# Designing a minibinder against a bacterial YciI family protein

The binder covers a largely helical surface near the N-terminus of its target, a bacterial YciI family protein. Small alanines lie there among aromatic, polar and charged side chains, facing the strands and loops of an 82-residue minibinder.

Target sequence: MFILISEYLKPVDEVDRFYAQHAAFLAKHYGSGRVLGSGRRNPPSGGIILAKGESRREIEEIFREDPFVMNDCARYSIFEFNPNPPPRRQPQLDDWLNAPVSGDEGGQSKGANDGDR

Starting binder: MYKKIVEESKEILKKAGVENVEALVVMPEKGEPKYVGVIFVELDKNGNNIVSRVFAFTFKREGNELKLDQIKDEVKELLKAQ

Co-folded model of the target and the binder:
């Protein structure tokens, strides 16, 4: 499981110009199950993203395409951690962790491939 | 009230050949942010989200109006293909 912590490299007003493109990027990864959650830091110096993946390299490659990164608005620090086993985690986290990412690796349907992305 | 920017951006998508969509207004903060976005998720024939196609429009607040500021490059390319 990964935590991505971003720092804004530009004033918030300039970053916010790309907010819709960033939201569209996140919507794809929410829809695939890659991203569990995200939000702006308080104070608004950057953001935080909770994601799953097979490796740090996979996460780095995906989030290089974030419009905030592509437009030099933010940079990520990426932290991998292993969630504690039950009972020291909520069942909803297990549900998300155990669900495959749609269209990338090990799709839910064993006989169907969602390759028409 | 953001109905106007949703309608404006939806008409642009229609001209680009994309009609079966669901709109979401996105804002970086509550109140009257300088930038307001509209994103569209394309739907299949059953009304399910086709997550692979998400389109974004950025509107800049100028006084009491929201004016189109940016269109995602994918939309521009679809318009050229028309």
């Amino acid at each position: 499981m990964f935590i991505l912590i971003s720092e804004y490299l530009k004033p918030v007003d300039e970053v916010d110009r790309f907010y819709a493109q960033h939201a569209a990027f996140l919507a794809k990864h929410y829809g695939s199950g890659r991203v569990l959650g995200s939000g702006r830091r308080n104070p608004p110096s950057g953001g935080i993203i909770l994601a799953k993946g097979e490796s740090r390299r996979e996460i780095e490659e995906i989030f290089r395409e974030d419009p905030f990164v592509m437009n030099d608005c933010a940079r990520y620090s990426i932290f991998e951690f292993n969630p504690n086993p039950p009972p020291r985690r909520q069942p909803q986290l297990d549900d998300w962790l155990n669900a495959p990412v749609s269209g990338d690796e090990g799709g839910q349907s064993k006989g169907a491939n969602d390759g028409d992305r | 009230m953001y109905k106007k920017i949703v309608e404006e951006s939806k008409e642009i998508l229609k001209k680009a050949g994309v009609e079966n969509v669901e709109a979401l207004v996105v804002m970086p903060e509550k109140g009257e942010p300088k930038y307001v976005g509209v994103i569209f998720v394309e739907l299949d024939k059953n009304g399910n989200n086709i997550v692979s196609r998400v389109f974004a429009f950025t509107f800049k607040r100028e006084g009491n109006e929201l004016k189109l500021d940016q269109i995602k490059d994918e939309v521009k390319e679809l318009l050229k293909a028309q």

Nothing here is measured in a laboratory: every structure is predicted, and every effect is judged from the computed interface.

At the start, the binder's Val26, Pro28, Tyr35, Ile39, Val54 and Ala56 rest on the target between Asp16 and Lys28. Each variant carries several binder substitutions and is compared with the baseline, the best design so far.

## 1. T58S and K72E

Together, T58S and K72E are expected to reduce affinity sharply. In the baseline, Thr58 on strand 3 grazes the target's Arg17 and Ala20, while loop residue Lys72 lies near the target's like-charged Lys28. Reversing that charge looks sensible, but the variant cannot be placed reliably, so contacts do not explain the loss.

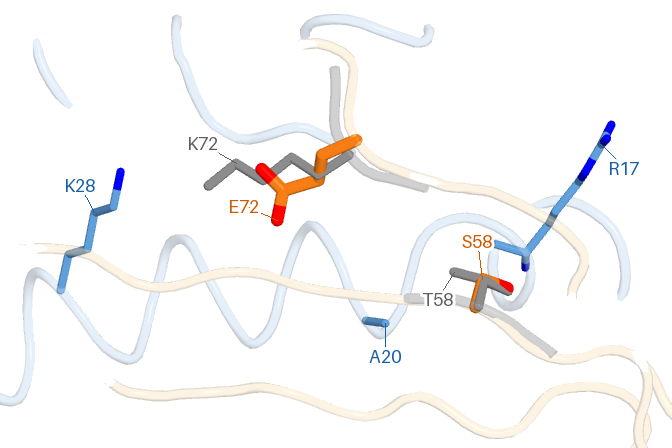
T58S and K72E laid onto the earlier pose, with old side chains gray, new ones orange, and the target's Arg17, Ala20 and Lys28 blue. Dashes in these pictures mark polar contacts in a single prediction; the text counts only contacts that most of the models share.

## 2. M27K and Q70M

With M27K and Q70M, the design is a better predicted binder. On strand 4, Gln70 touches the target's Arg17 and hydrogen-bonds to its Gln21; Met70 instead lies against Arg17 and Phe18. A flexible, nonpolar side chain plausibly suits the arginine's hydrocarbon stem and the aromatic ring. Loop position 27 loses its backbone hydrogen bond to the target's Tyr19. Both substitutions enter the baseline.

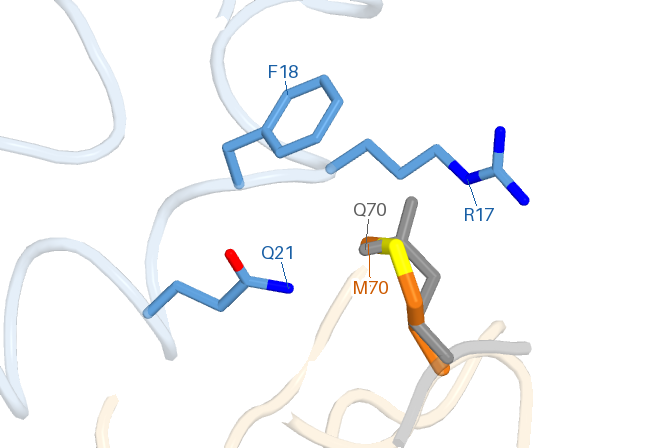
Q70M beside the target's Arg17, Phe18 and Gln21.

## 3. K27E, E29T and A56L

The combination of K27E, E29T and A56L is computed to be strongly unfavorable. No dependable pose emerges, although E29T removes a negative charge near the target's Asp16. Ala56, on strand 3, fits against the target's Ala20 and Gln21, where leucine may be too bulky. The baseline stands.

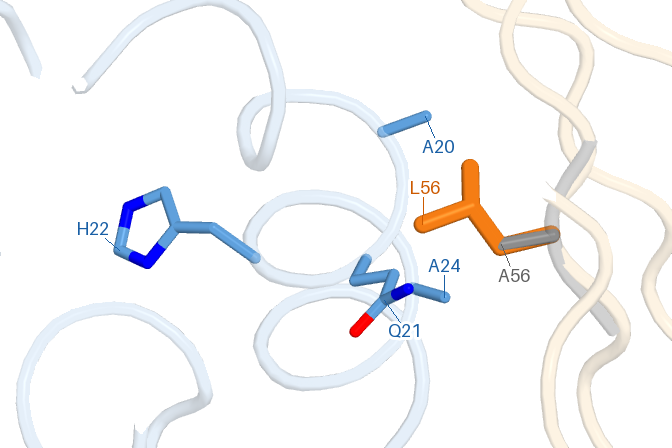
A56L laid onto the earlier pose, with the target's Ala20, Gln21, His22 and Ala24.

## 4. F57W and D69E

The variant carrying F57W and D69E scores far below the baseline, and its placement is uncertain. Phe57 on strand 3 only brushes the target's Ala20, whereas Asp69 on strand 4 forms a salt bridge with the target's Arg17. Glutamate keeps the charge but reaches farther, possibly upsetting that pairing; the larger tryptophan could also contribute.

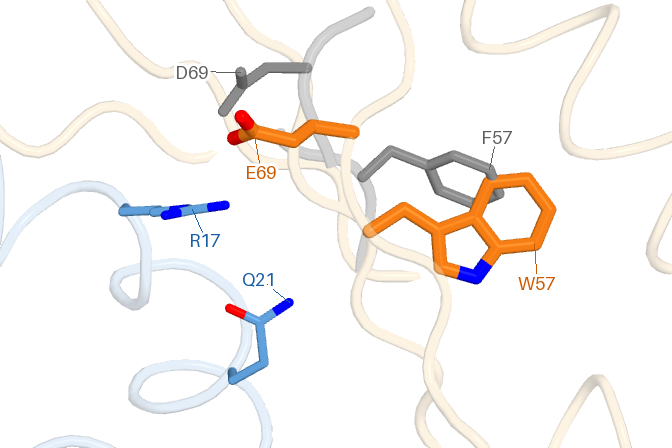
D69E and F57W with the target's Arg17 and Gln21.

## 5. K27M and V51I

K27M with V51I gives a poorer predicted binder. Position 27 still skims the target's Tyr19, and loop residue Ile51 covers the target's Gly31 and Ser32 as valine does. The pose shifts, but these similar contacts offer no clear cause.

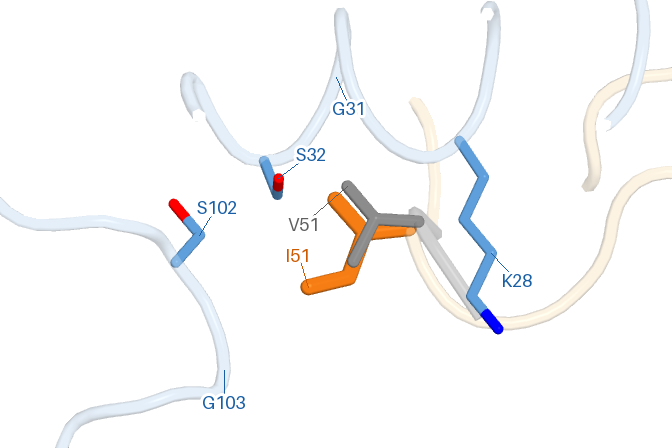
V51I near the target's Lys28, Gly31 and Ser32.

## 6. I39L and D69S

Introducing I39L and D69S is expected to reduce affinity. On strand 2, Leu39 keeps isoleucine's contacts with the target's Ala23 and Ala24 and also reaches Ala20. Short, neutral Ser69 gives up the salt bridge to the target's Arg17, a likely cost, and the binder's Ala56 loses its packing on the target's Gln21.

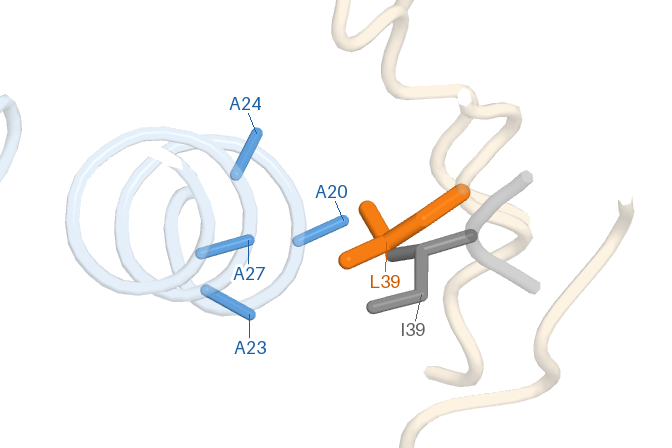
I39L facing the target's Ala20, Ala23, Ala24 and Ala27.

## 7. K27F and F57T

K27F and F57T are computed to be unfavorable as a pair. Before and after, position 27 makes only glancing contact with the target's Tyr19, as position 57 does with its Ala20. The new aromatic ring gains no real packing, and the contacts leave the decline unexplained.

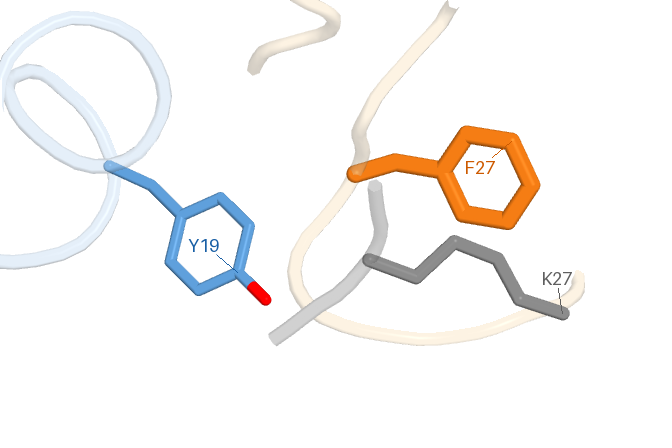
K27F next to the target's Tyr19.

## 8. K27I and A56M

Pairing K27I with A56M yields a much poorer predicted binder, with no trustworthy pose. Ile27 replaces a lysine at the fringe of the interface, while Met56 puts a long side chain where alanine meets the target's Ala20 and Gln21. Crowding is again plausible, though neither substitution is tested alone.

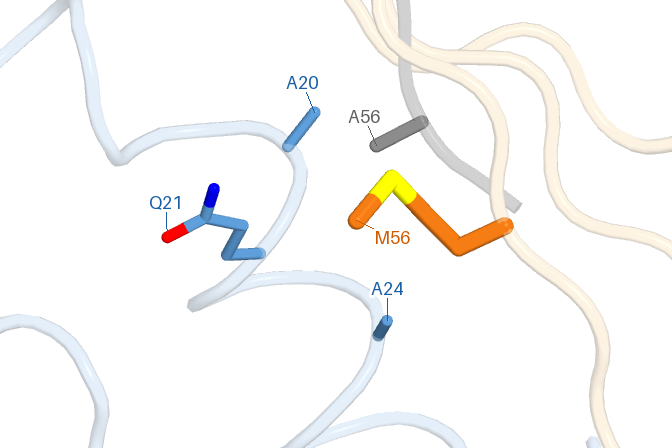
A56M with the target's Ala20, Gln21 and Ala24.

## 9. V26P and M70F

V26P and M70F together score well below the baseline. Val26 on strand 1 nestles against the target's Tyr19, Ala20 and Ala23; proline, which lacks a backbone NH and suits strands poorly, holds none of these contacts. The pose shifts, and the binder's Pro28 leaves the target's Asp16 and Tyr19. Phe70 adds the target's Gln21 to methionine's contacts, and Thr58 gains a hydrogen bond to the target's Arg17 backbone, but the lost packing probably outweighs both.

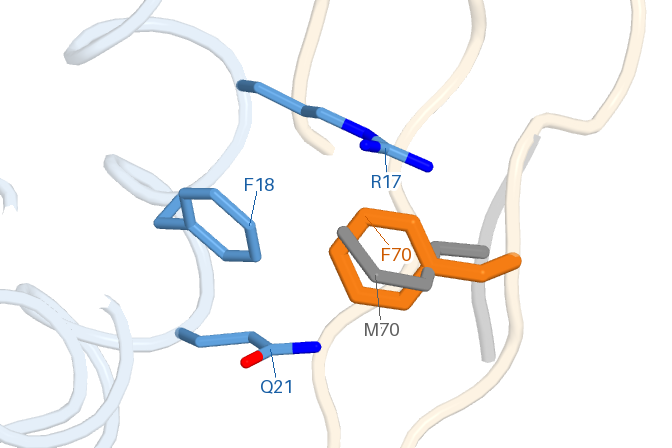
M70F with the target's Arg17, Phe18 and Gln21, the old binder laid onto the new pose.

## 10. Y35F and A56V

The substitutions Y35F and A56V are expected to reduce affinity greatly. Tyr35 on strand 2, which lies over the target's Asp16 and Arg17, loses a hydroxyl suited to polar surroundings. Valine adds branching opposite the target's Ala20. Without a credible pose, either could be responsible.

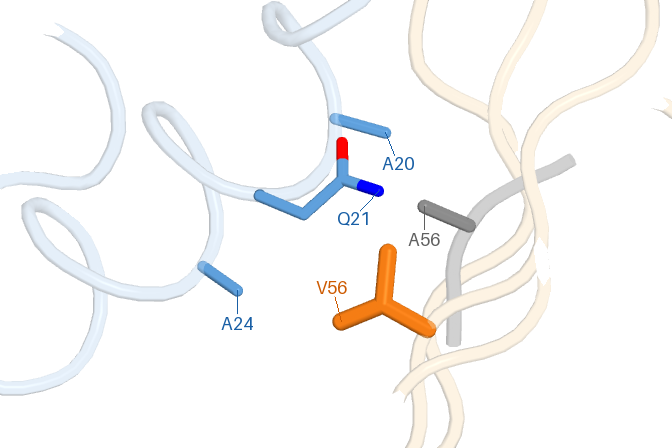
A56V opposite the target's Ala20, Gln21 and Ala24.

## 11. L24N, S52D and K72S

L24N, S52D and K72S are jointly expected to enhance affinity. Position 24 on strand 1 stays clear of the target. Loop residue Asp52, like serine, only brushes the target's Lys28, and Ser72 grazes its Gln21, where Lys72 by now has no stable contact. A more negative binder surface near Lys28 may help, but the contacts reveal little. All three are carried forward.

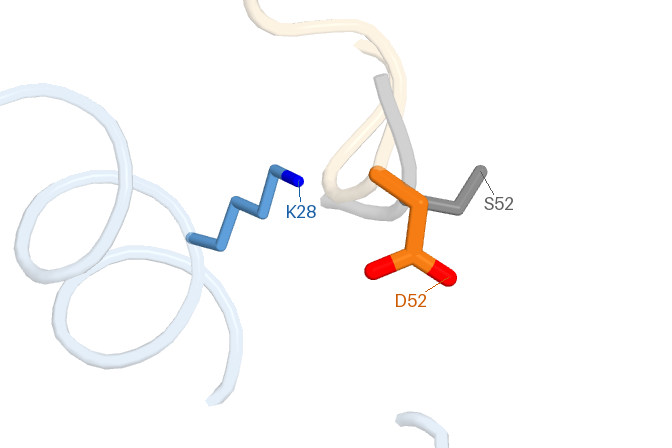
S52D near the target's Lys28.

## 12. N49K and V54W

Adding N49K and V54W is computed to be favorable. Loop position 49 makes no lasting target contact either way. On strand 3, Val54 touches the target's Ala24 and Lys28, whereas Trp54 covers Ala27 and Lys28; its broad ring plausibly suits a methyl group and a lysine stem. The binder's Ile39 gains the target's Ala20, and Thr58 hydrogen-bonds to the target's Arg17 backbone, although the binder's Glu74 loses a salt bridge to Lys28. This becomes the baseline.

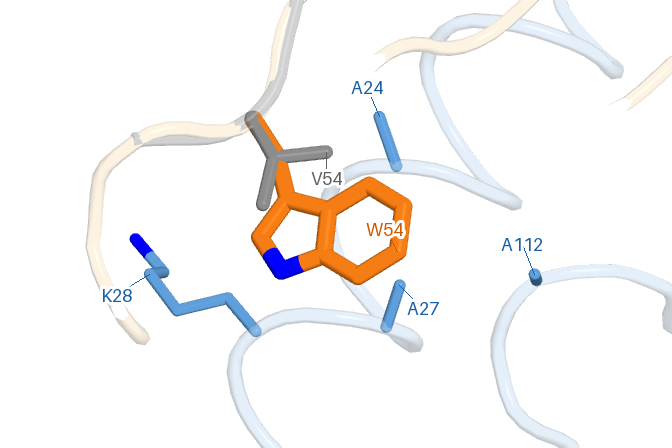
V54W with the target's Ala24, Ala27 and Lys28, the old binder laid onto the new pose.

## 13. I39Q and K49Y

With I39Q and K49Y, the design scores far below the baseline. Ile39 packs against the target's Ala20, Ala23 and Ala24, but glutamine makes only light contact, probably because its amide is poorly matched to methyl groups. The binder's Val26 also loses Ala23. Tyr49 reaches Gln108 and Lys110 in the target's tail without making up the deficit.

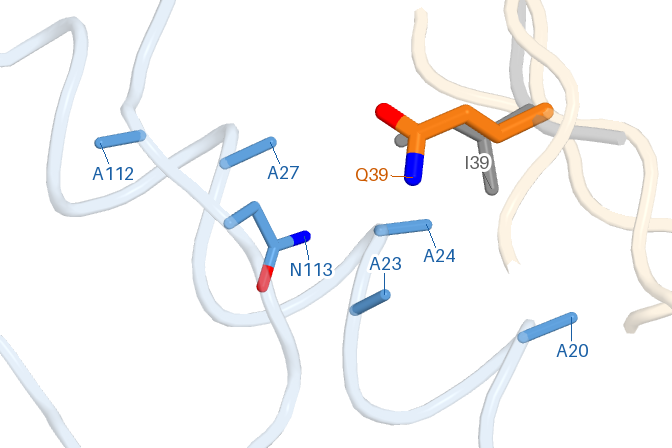
I39Q with the target's Ala20, Ala23, Ala24, Ala27 and Asn113.

## 14. D69Q and M70Y

D69Q plus M70Y makes a poorer predicted binder. Neutral Gln69 drops the salt bridge to the target's Arg17, and Tyr70 trades packing on Arg17 and Phe18 for packing and a hydrogen bond at the target's Gln21. Thr58 also loses its hydrogen bond. A looser hold around Arg17 is the likely cost, even though Lys27 gains a backbone hydrogen bond to the target's Tyr19.

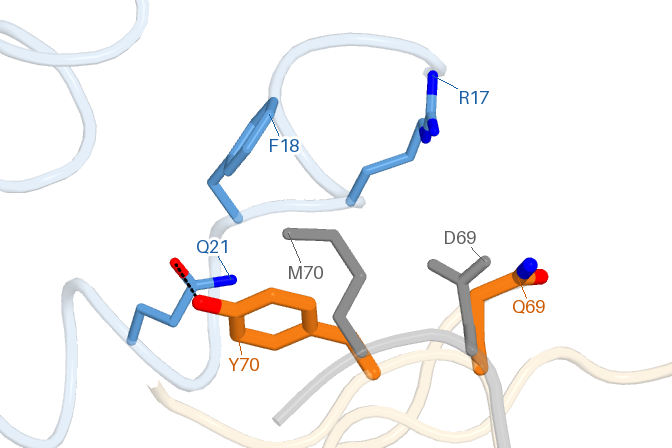
M70Y and D69Q beside the target's Arg17, Phe18 and Gln21.

## 15. K30E, K34R and V51L

K30E, K34R and V51L leave predicted affinity essentially unchanged. Among these loop positions, 30 stays off the target, and Leu51 keeps valine's contacts with the target's Gly31 and Ser32. Arg34 turns a faint contact with the target's Asp13 into packing and a salt bridge, yet brings no net gain in this combination. The baseline is retained.

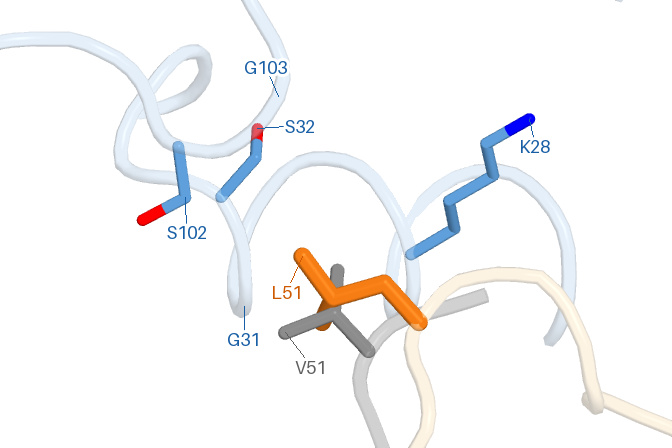
V51L near the target's Lys28, Gly31 and Ser32.

## 16. V26N, Y35W and A56V

The set V26N, Y35W and A56V is computed to be unfavorable. Polar Asn26 keeps the target's Tyr19 and Ala20 but loses Ala23. Trp35 retains tyrosine's packing and adds a hydrogen bond to the target's Asp13 backbone. Val56 still meets the target's Ala20 and Gln21, so valine can fit here. Thr58 loses its hydrogen bond and Val51 leaves the target's Ser32, losses that may outweigh a new salt bridge from Asp52 to the target's Lys28.

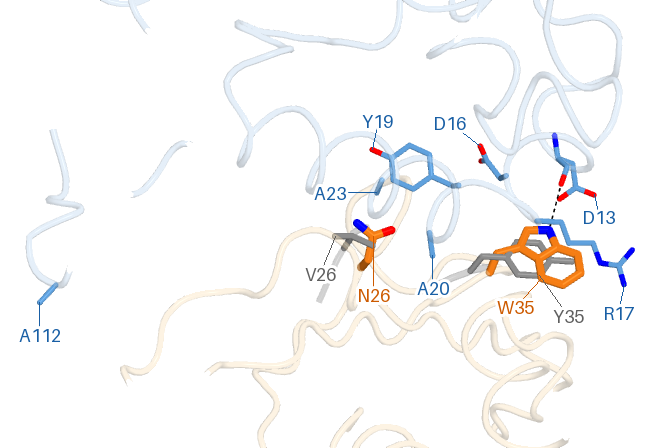
V26N and Y35W with the target's Asp13, Asp16, Arg17, Tyr19, Ala20 and Ala23.

## 17. K27E and F57W

K27E combined with F57W is expected to reduce affinity. Like their predecessors, Glu27 and Trp57 only graze the target's Tyr19 and Ala20, respectively, while Thr58 gains packing on the target's Arg17. These contacts do not account for the result.

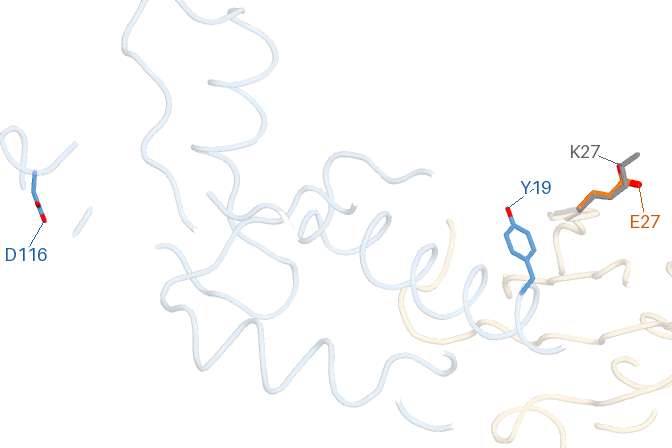
K27E with the target's Tyr19 and Asp116.

## What this target wants from a binder

Variant 12 is the best design overall, with a confidently modelled interface and a score far above the start. It carries L24N, M27K, N49K, S52D, V54W, Q70M and K72S.

Final binder: MYKKIVEESKEILKKAGVENVEANVVKPEKGEPKYVGVIFVELDKNGNKIVDRWFAFTFKREGNELKLDMISDEVKELLKAQ

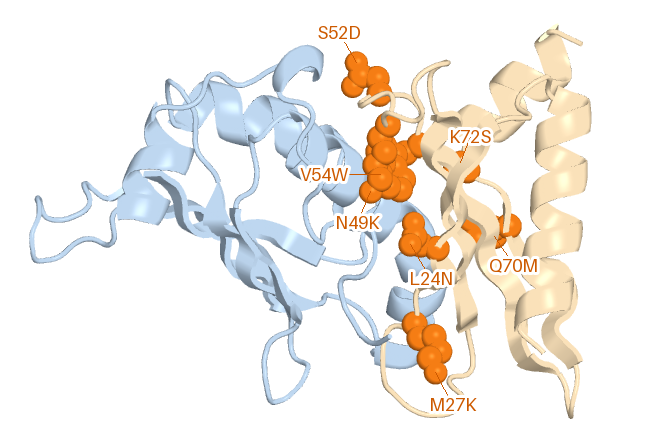
The final complex, with the target pale blue, the binder pale orange, and side chains that differ from the start as orange spheres.

Because substitutions come in groups, each preference is an inference. The predictions favor nonpolar cover for the target's alanine-rich helix: the binder's Val26 and Ile39 around Ala20 and Ala23, a small Ala56 against Ala20 and Gln21, and a broad Trp54 over Ala27 and Lys28. At the edges, the binder's Pro28 rests on Asp16 and Tyr19, and its Val51 on Gly31 and Ser32.

Around the target's Arg17, they favor a short acid at binder position 69, flexible methionine at 70, tyrosine at 35, and threonine at 58 hydrogen-bonding to the backbone.

The predictions argue against enlarging binder position 56, putting polar side chains at 26 or 39 or proline at 26, removing the charge at 69, and placing aromatic rings at 70. Extra peripheral contacts, such as those to the target's tail, show no sign of compensating for lost packing on the central helix.